Fitting a nanobody to a helix and strand on a bacterial receiver domain

A surface that mixes oily side chains, polar groups and exposed backbone makes competing demands on a binder. Covering the oily parts pays, but any polar group stripped of water along the way needs a new partner. That is the problem at this site on a bacterial cyclic-phosphate processing Receiver domain-containing protein, where a helix lies beside a strand and a loop.

The target sequence: MKIFLDDERVPPKDWTLVRWPNEAIELLKTEKVSIISLDHDLGNDEKGTGYDVILWIEEAVATTNYDPPQILVHSANTSARQKMQAGILNINRLLKLRA

The starting binder, a nanobody of 126 residues: QVQLVESGGGLVQAGDSLRLSCAASGRTSGLKISAWFRQAPGKEREFVAAIDSRIGSTYYADSVRGRFTISKDNAKNTVNLRMNSLKSEDTAIYYCAAGYISSEELLNNPELYNYWGQGTQVTVSS

Predicted structure:
């Protein structure tokens, strides 16, 4: 299953669109997701951003044997992309420590 | 916990082909991304090619696109780099690398890769 977290864009062919971080996280918990692509800005920061998904994955890797999907970022917001990429590298460091 | 060993390097003439292999051993389950990097004397290590083990997607640096082919043999736990139409500019030490998370935008970032081989020398003479 391939997941596209976005508030406005049409997902790529054969990808599942999700609107909010909690919806993405519920699907991630199934461990059937192979790829997730994250926008950051979803139109209501009180319902979360794409960064909240990265933070959830980080905690799952740090505290369990969670096997994360491939993580892509498609946000146009440059500072958000850099923050999200730094989060991905941190997940990688946690995976090495667990291995 | 994971060891990567490159082989297949050597001295060849411009225009020749060469095939590098990277054998992975140890606790290899969970590795999601494999890549080749290279480093010429006096230069920084640069990305050459990567393959995502889950979906099989391949990625190449512009300087090698169309000449080099990365592939993975999951049964043998090896990653191969076939290098065609070699040029003197391809002379470098070639390193195999592997990591636990795949992210297309980070493929050229060495921090994405948790394990590195010792390298194999490729020398292309005119």
């Amino acid at each position: 299953m391939k997941i596209f977290l976005d508030d406005e864009r049409v997902p790529p062919k054969d990808w599942t669109l999700v609107r909010w971080p909690n919806e993405a996280i519920e699907l991630l918990k199934t461990e059937k997701v192979s790829i997730i692509s994250l926008d950051h800005d979803l139109g209501n920061d009180e319902k979360g951003t794409g960064y909240d998904v990265i933070l959830w994955i980080e905690e799952a890797v740090a505290t369990t044997n969670y096997d994360p999907p491939q993580i892509l970022v498609h946000s146009a917001n440059t500072s958000a992309r850099q923050k999200m990429q730094a989060g991905i590298l941190n997940i990688n460091r946690l995976l090495k420590l667990r291995a | 916990q994971v060891q990567l060993v490159e082989s297949g390097g050597g001295l060849v003439q411009a225009g020749d082909s060469l095939r590098l292999s990277c054998a992975a051993s140890g606790r290899t389950s969970g590795l999601k991304i494999s890549a080749w990097f290279r480093q010429a004397p006096g230069k920084e290590r640069e990305f050459v090619a990567a393959i995502d083990s889950r979906i099989g997607s391949t990625y190449y640096a512009d300087s090698v696109r169309g000449r080099f082919t990365i592939s993975k043999d999951n049964a043998k736990n090896t990653v191969n780099l076939r290098m065609n139409s070699l040029k003197s500019e391809d002379t470098a030490i070639y390193y195999c690398a592997a990591g636990y998370i795949s992210s297309e935008e980070l493929l050229n970032n060495p921090e994405l890769y948790n394990y590195w081989g010792q390298g194999t020398q490729v020398t292309v003479s005119s």

All structures and binding outcomes here are computed predictions, and none comes from an assay. Residues are numbered sequentially along each chain, with no antibody numbering scheme. Every edit is to the binder, and each trial is built on and compared with the running best, initially the starting design.

Trial 1 is D52N+S102I. D52, in CDR2, hydrogen bonds to target Q70, while S102, in CDR3, rests against Q70 and pairs backbones with target I71. The result is a poorer predicted binder. I102 keeps the serine's contacts, but N52 all but loses Q70, perhaps because a neutral amide accepts a hydrogen bond less strongly than a carboxylate.

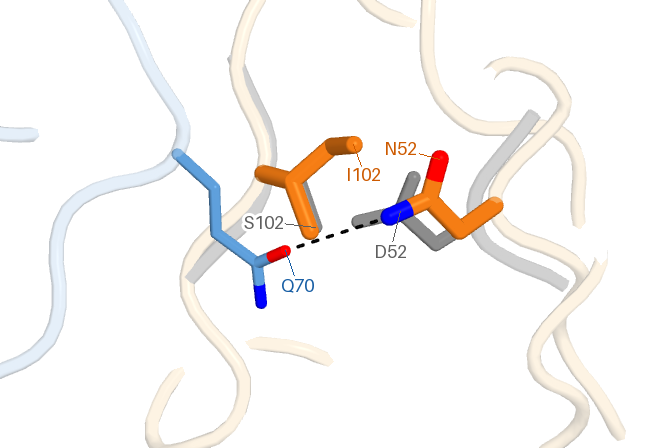
D52N+S102I near target Q70, with old side chains in gray, new ones in orange and target residues in blue. Only one of the repeated predictions is pictured each time, with dashes for its possible hydrogen bonds; a bond that most other predictions lack is treated as absent in the text.

Trial 2 makes I101T+Y115F in CDR3. I101 sits against target I71, I88, I91 and N92, and Y115 has no lasting contact. The pair is computed to be unfavorable. T101 hydrogen bonds to N92 but leaves the isoleucines, which suggests that a polar bond is poor compensation for uncovering this hydrophobic patch.

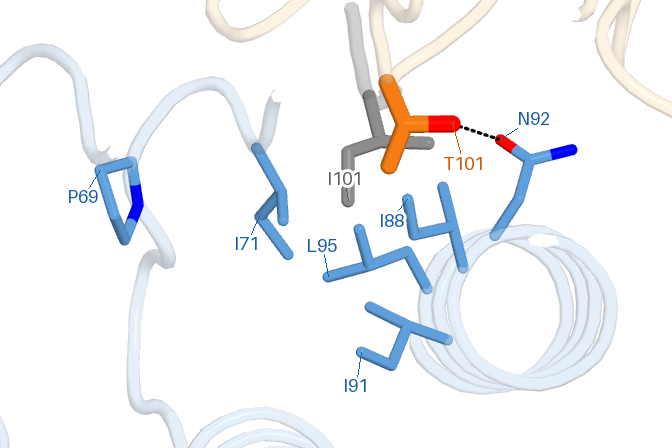
I101T beside target I71, I88, I91 and N92.

In trial 3, K32Y+Y113S replaces a CDR1 lysine that forms a salt bridge with target D67 and a CDR3 tyrosine that grazes target N92. This is a far poorer predicted binder, with no reliable placement on the target. Losing the salt bridge could matter, as could losing a tyrosine that may support CDR3; the trial cannot separate them.

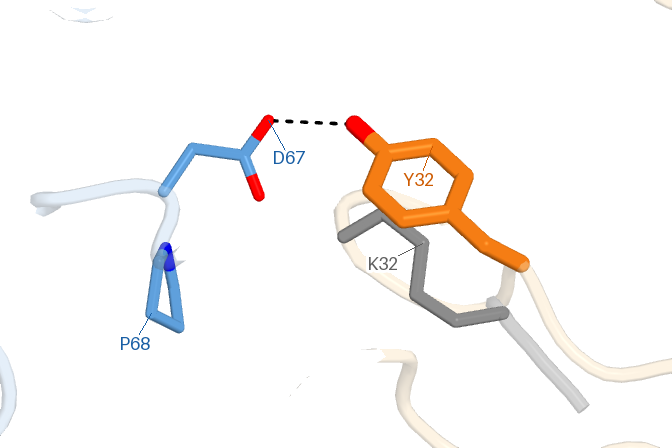
K32Y beside target D67 and P68.

Trial 4, K32R+I33V, changes the same partner of target D67 and its neighbor, which makes no sustained contact. The combination is computed to be favorable and becomes the running best. R32 trades the salt bridge for a hydrogen bond to the backbone of target P68 and contact with Q70, while V33 stays off the interface. Binder Y59 takes over from D52 in bonding to Q70. Arginine's longer reach may suit this loop, though valine could contribute indirectly.

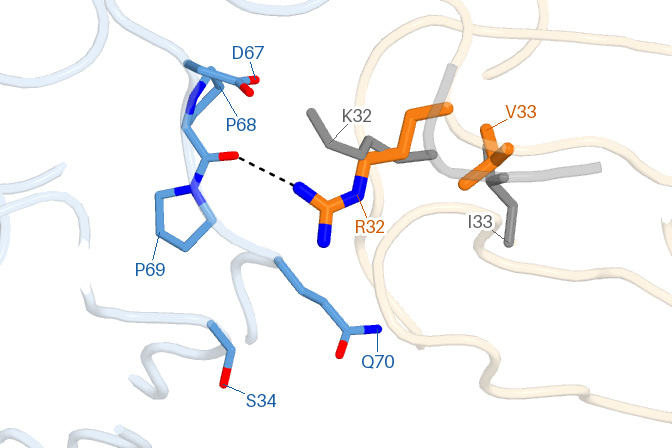
K32R+I33V near target D67, P68 and Q70.

Trial 5 combines I55S+Y100L+S102I. I55, in CDR2, touches target I35; Y100, in CDR3, lies against target L95, K96 and A99; and S102 bonds to target Q70 and the I71 backbone. Predicted binding is essentially unchanged, so the running best stays. The binder shifts, and I102 displaces I101 from target I88, I91 and N92, also reaching L95. Meanwhile S55 lets go of I35, and L100 of K96 and A99. Gains and losses plausibly cancel.

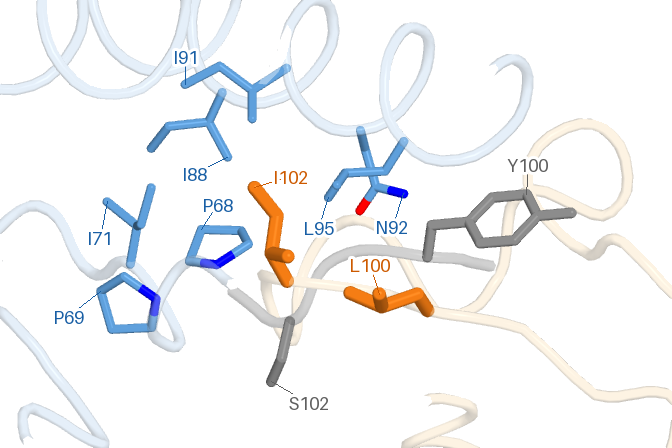
S102I and Y100L near target I71, I88, I91, N92 and L95.

Trial 6 is G30S+S102I+E104P. G30, in CDR1, has no regular target partner, S102 still holds target Q70 and I71, and E104, in CDR3, skims target Q70, I71 and L72. The variant is a better predicted binder and takes over as the running best.

S30 remains out of contact. I102 keeps the backbone pairing and nestles among target I71, I88, I91, N92 and L95, while P104 settles against Q70 and L72. Binder E105 gains a salt bridge to target R81. Isoleucine probably fills the hydrophobic patch, and proline may stiffen the loop around it. The same S102I reached none of these helix residues in trial 1, so its role seems to depend on the accompanying residues.

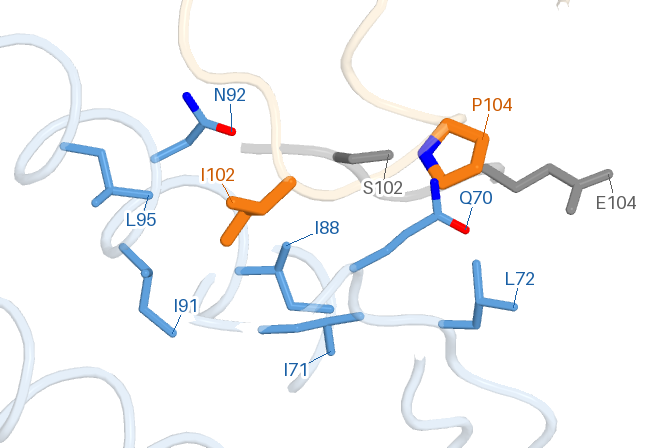
S102I and E104P with target Q70, I71, L72, I88, I91 and L95.

Trial 7 brings R54I+E105G+N114Q. R54, in CDR2, pairs with target D67; in CDR3, E105 bonds to target R81 and Q85, and N114 to the backbone of target K96. Together the edits are computed to be strongly unfavorable, leaving no dependable model of the complex. Removing charged anchors at both ends of the site is a likely cause.

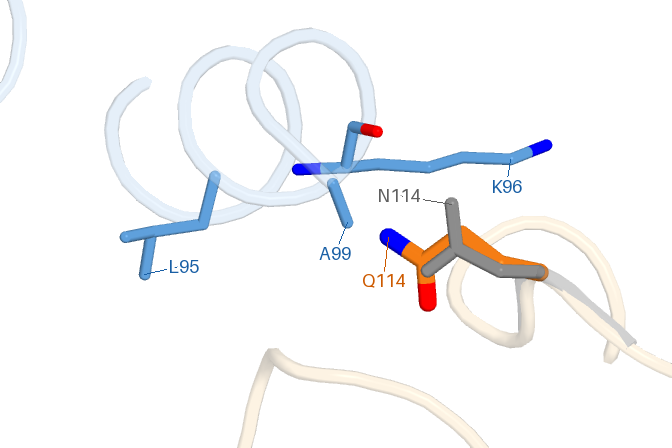
N114Q overlaid on the earlier design's pose, near target L95, K96 and A99.

Trial 8 introduces R32Y+S53N. R32 hydrogen bonds to the backbone of target P68, and S53, in CDR2, has no steady partner. Out comes a better predicted binder, the new running best. Y32 bonds to target D67 and lies against D67 and P68, relieving binder Y100 of those contacts. N53 stays clear of the target, and binder D52 regains target Q70.

Tyrosine offers a hydroxyl for the acid and a ring for the proline, a plausible fit, though N53 may help too. The loss in trial 3 may therefore have come from Y113S or from the earlier surroundings.

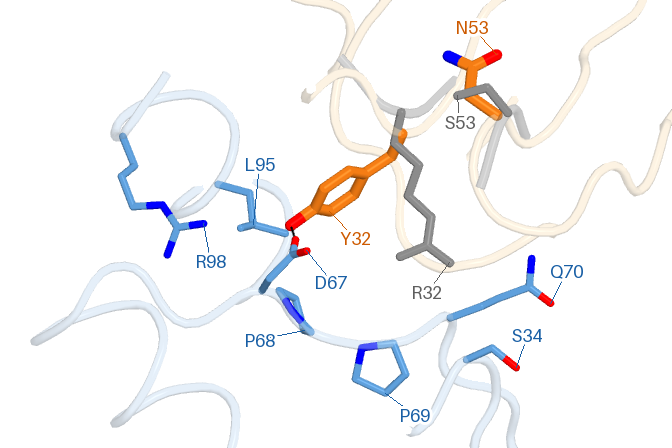
R32Y+S53N near target S34, D67, P68 and Q70.

Trial 9, Y32E+I102L, alters the tyrosine on target D67 and P68 and the isoleucine in the patch around target I71 and I91. The design is a much poorer predicted binder and finds no convincing pose. Glutamate would be expected to repel D67, and leucine's different branching may fit badly, but neither is tested alone.

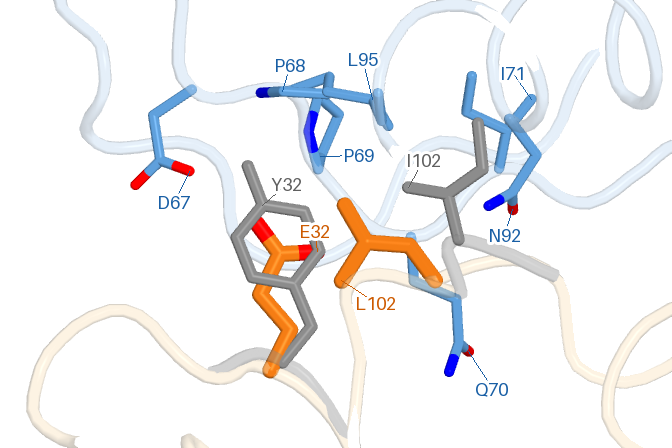
Y32E+I102L superimposed on the earlier pose, with target D67, P68, I71 and L95.

Trial 10 makes L106S+E111D in CDR3. L106 covers target I88, L89 and N92, and the backbone of E111 bonds to target K96. The change is computed to be highly unfavorable. S106 holds nothing, binder I102 loses I88, and D111 engages target K2 and W15, outside the site. Without the leucine, the loop may lose its seat on the helix.

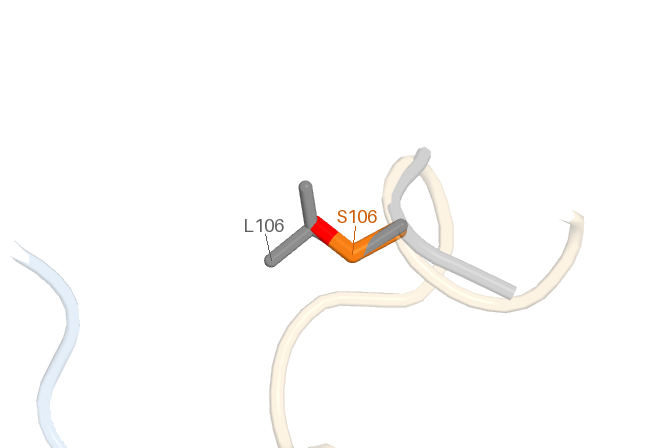
L106S with the old binder laid onto the new pose, where no target residue is close enough to draw.

Trial 11 is Y32K+I101P+N114I. Y32 sits on target D67 and P68, I101 now only brushes target N92, and N114 bonds to the target's K96 backbone. This yields a far poorer predicted binder. K32 forms a salt bridge with D67 and still holds P68, but I114 gives up the hydrogen bond and binder I102 loses its side-chain contact with target I71. P101 still just brushes N92, yet could distort the backbone next to I102.

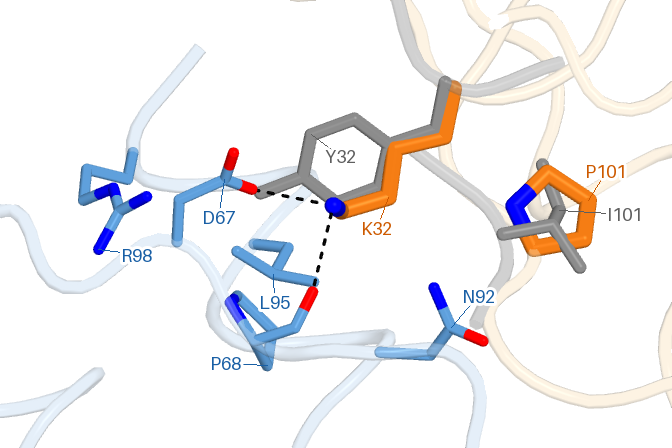
Y32K and I101P near target D67, P68, N92 and L95.

In trial 12, S57H+Y100D changes a CDR2 serine at the fringe of target Q70 and the tyrosine that touches target A99 and bonds through its backbone to N92. The edits are computed to be very unfavorable, and the binder has no trustworthy placement. Leucine at 100 was tolerated in trial 5, so a charge near target L95 and A99 may be the trouble, although histidine could also crowd Q70.

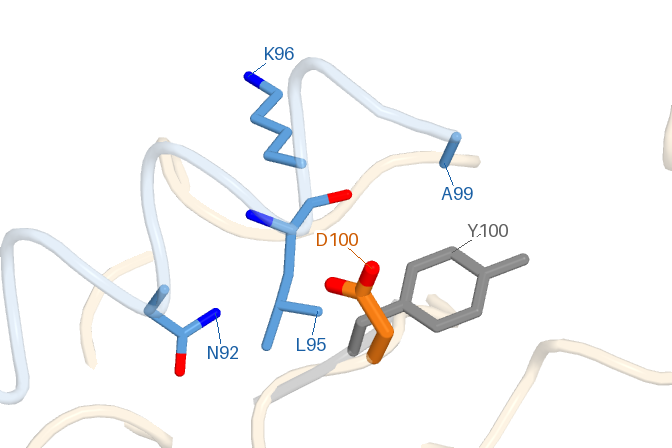
Y100D placed on the earlier pose, beside target N92, L95, K96 and A99.

Trial 13 pairs E111S+L112Q. E111 meets target K96 through its backbone, and L112, also in CDR3, leans on target L89 and N92. The variant is a poorer predicted binder. S111 preserves the backbone bond, while Q112 bonds to N92 and leaves L89. Binder L106 also slips off target I88. As in trial 2, a new hydrogen bond apparently fails to repay lost hydrophobic contact.

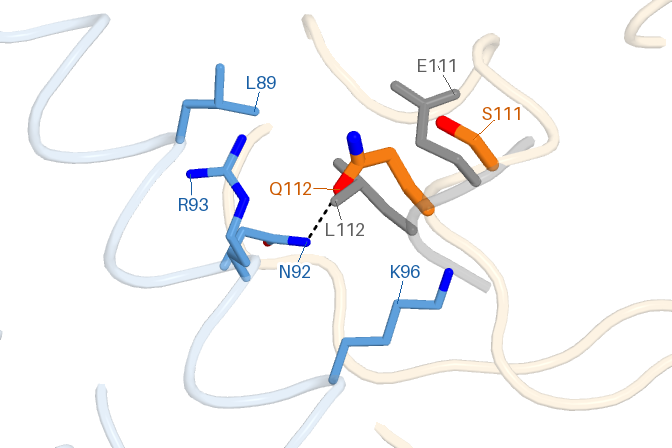
E111S+L112Q beside target L89, N92, R93 and K96.

Trial 14 is Y59R+E105I. Y59, in CDR2, hydrogen bonds to target Q70, and E105 to target R81 and Q85. Predicted binding is far poorer, with no well-defined complex. Isoleucine cannot supply the glutamate's charge or bonds. Trial 7 also removed E105 with a similar result, though other edits share the suspicion both times.

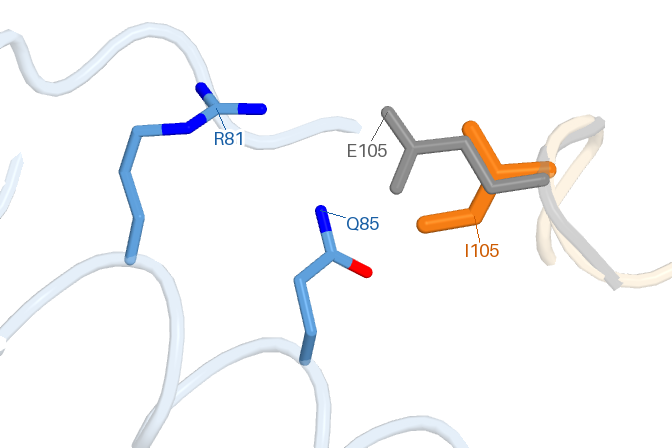
E105I overlaid on the earlier pose, with target R81 and Q85.

Trial 15, Y32K+I102A, again changes the partner of target D67 and P68, along with the residue filling the hydrophobic patch. It is computed to be strongly unfavorable. K32 pairs with D67, but the binder shifts. A102 retains the backbone bond to target I71 while losing I88, I91, N92 and L95. A methyl group is probably too small to hold the helix.

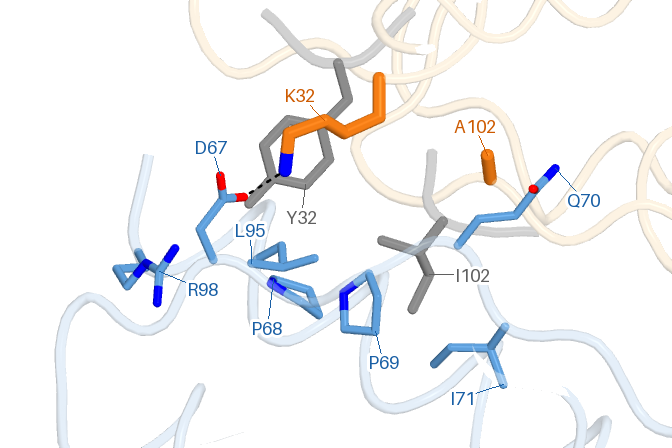
Y32K+I102A near target D67, P68, Q70, I71 and L95.

Trial 16 combines D52N+Y59N+L112Y. D52 and Y59 both bond to target Q70, and L112 touches target L89 and N92. The outcome is a much poorer predicted binder. Neither asparagine holds Q70, and binder I55 comes off target I35. Y112 keeps L89 but loses N92, so the interface appears to loosen on both sides.

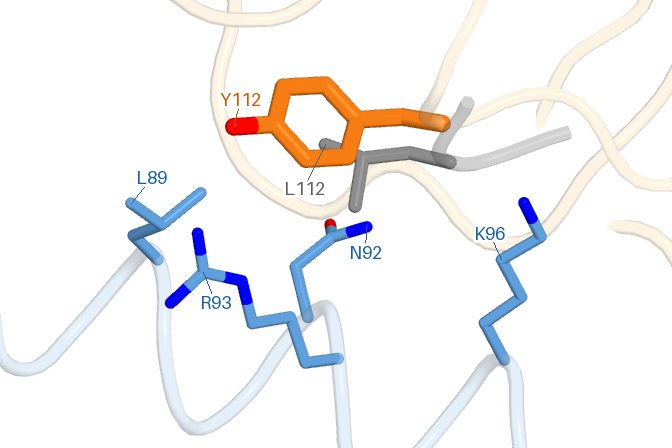
L112Y beside target L89, N92, R93 and K96.

Trial 17 makes I55Y+I101S+P104Y. I55 rests on target I35, I101 glances off target N92, and P104 fits against target Q70 and L72. The set is computed to be highly unfavorable. Y55 and S101 scarcely reach the target, and Y104 keeps only L72. Binder D52 and Y59 both lose Q70, suggesting that the bulky rings push this side out of alignment.

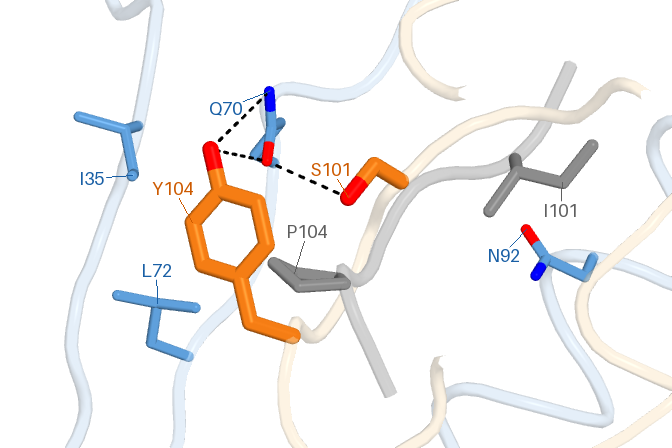
P104Y and I101S near target I35, Q70, L72 and N92.

Trial 18, Y32Q+L106F, replaces the tyrosine on target D67 and P68 and the leucine on target I88, L89 and N92. This is a far poorer predicted binder, and it docks differently. Q32 bonds to the backbone of target H74, and F106 lands on Q70 and L72. The original pose may depend on the ring at 32, the leucine's shape at 106, or both.

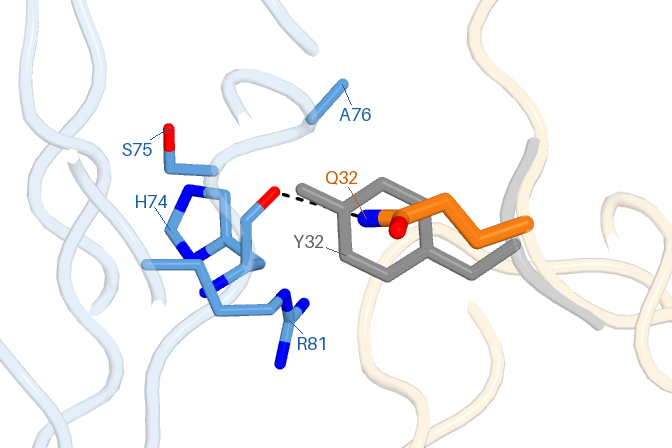
Y32Q with the old binder laid onto the new pose, near target H74, S75, A76 and R81.

Trial 19 is L112Y+N114Q. L112 lies on target L89 and N92, and N114 bonds to the backbone of target K96. The pair is computed to be very unfavorable. Y112 keeps only L89, and Q114 touches K96 without the bond. Binder L106 loses target I88, as it did with every replacement of L112, which suggests that the two leucines support each other.

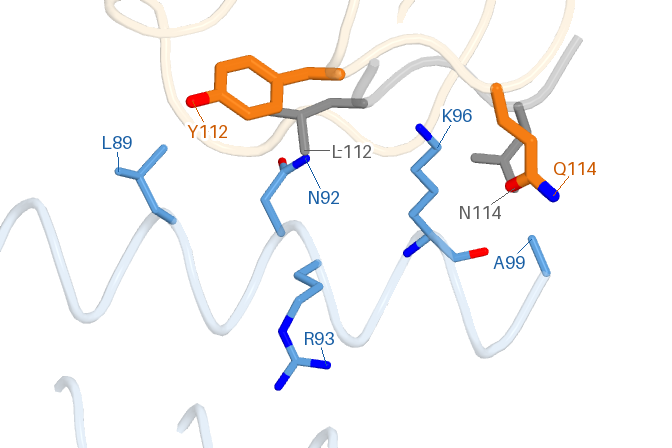
L112Y+N114Q beside target L89, N92, K96 and A99.

The best design overall comes from trial 8, carrying G30S+K32Y+I33V+S53N+S102I+E104P relative to the start. It is a far better predicted binder than the starting nanobody, with a confidently modelled interface.

Its sequence: QVQLVESGGGLVQAGDSLRLSCAASGRTSSLYVSAWFRQAPGKEREFVAAIDNRIGSTYYADSVRGRFTISKDNAKNTVNLRMNSLKSEDTAIYYCAAGYIISPELLNNPELYNYWGQGTQVTVSS

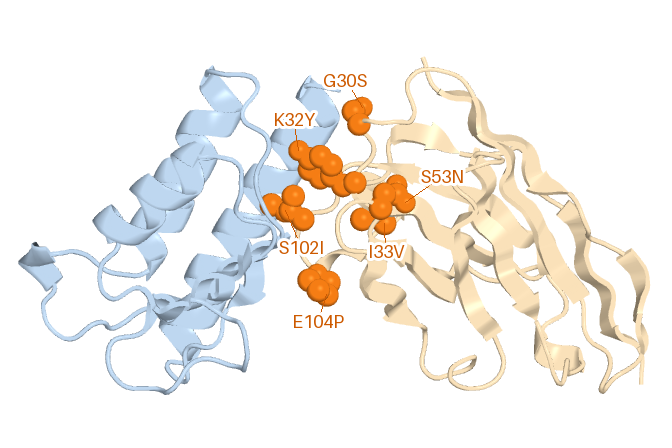
The whole final complex, with the target in pale blue, the binder in pale orange and side chains that differ from the start as orange spheres.

What the predictions favor against this target is a closely fitted hydrophobic center with polar anchors around it. At the center, binder I102 pairs backbones with target I71 and fills the patch formed with I88, I91 and L95. Leucines at binder 106 and 112 cover the helix around target L89, a compact proline at 104 meets target Q70 and L72, and isoleucine at 55 covers target I35.

Around the edge, the favored design offers Y32 and a positive R54 to target D67 and P68, hydrogen-bonding D52 and Y59 to target Q70, a negative E105 to target R81, and a short amide, N114, to the target's K96 backbone.

The predictions argue against shrinking the central hydrophobic residues, making them polar, or swapping in bulky rings at 55, 104, 106 and 112. They also discourage acids at 32 and 100 and removal of the polar anchors. Because every trial changes several residues, these preferences are inferences from combinations, and an edit that appears in a poorer predicted binder can still belong in a better one.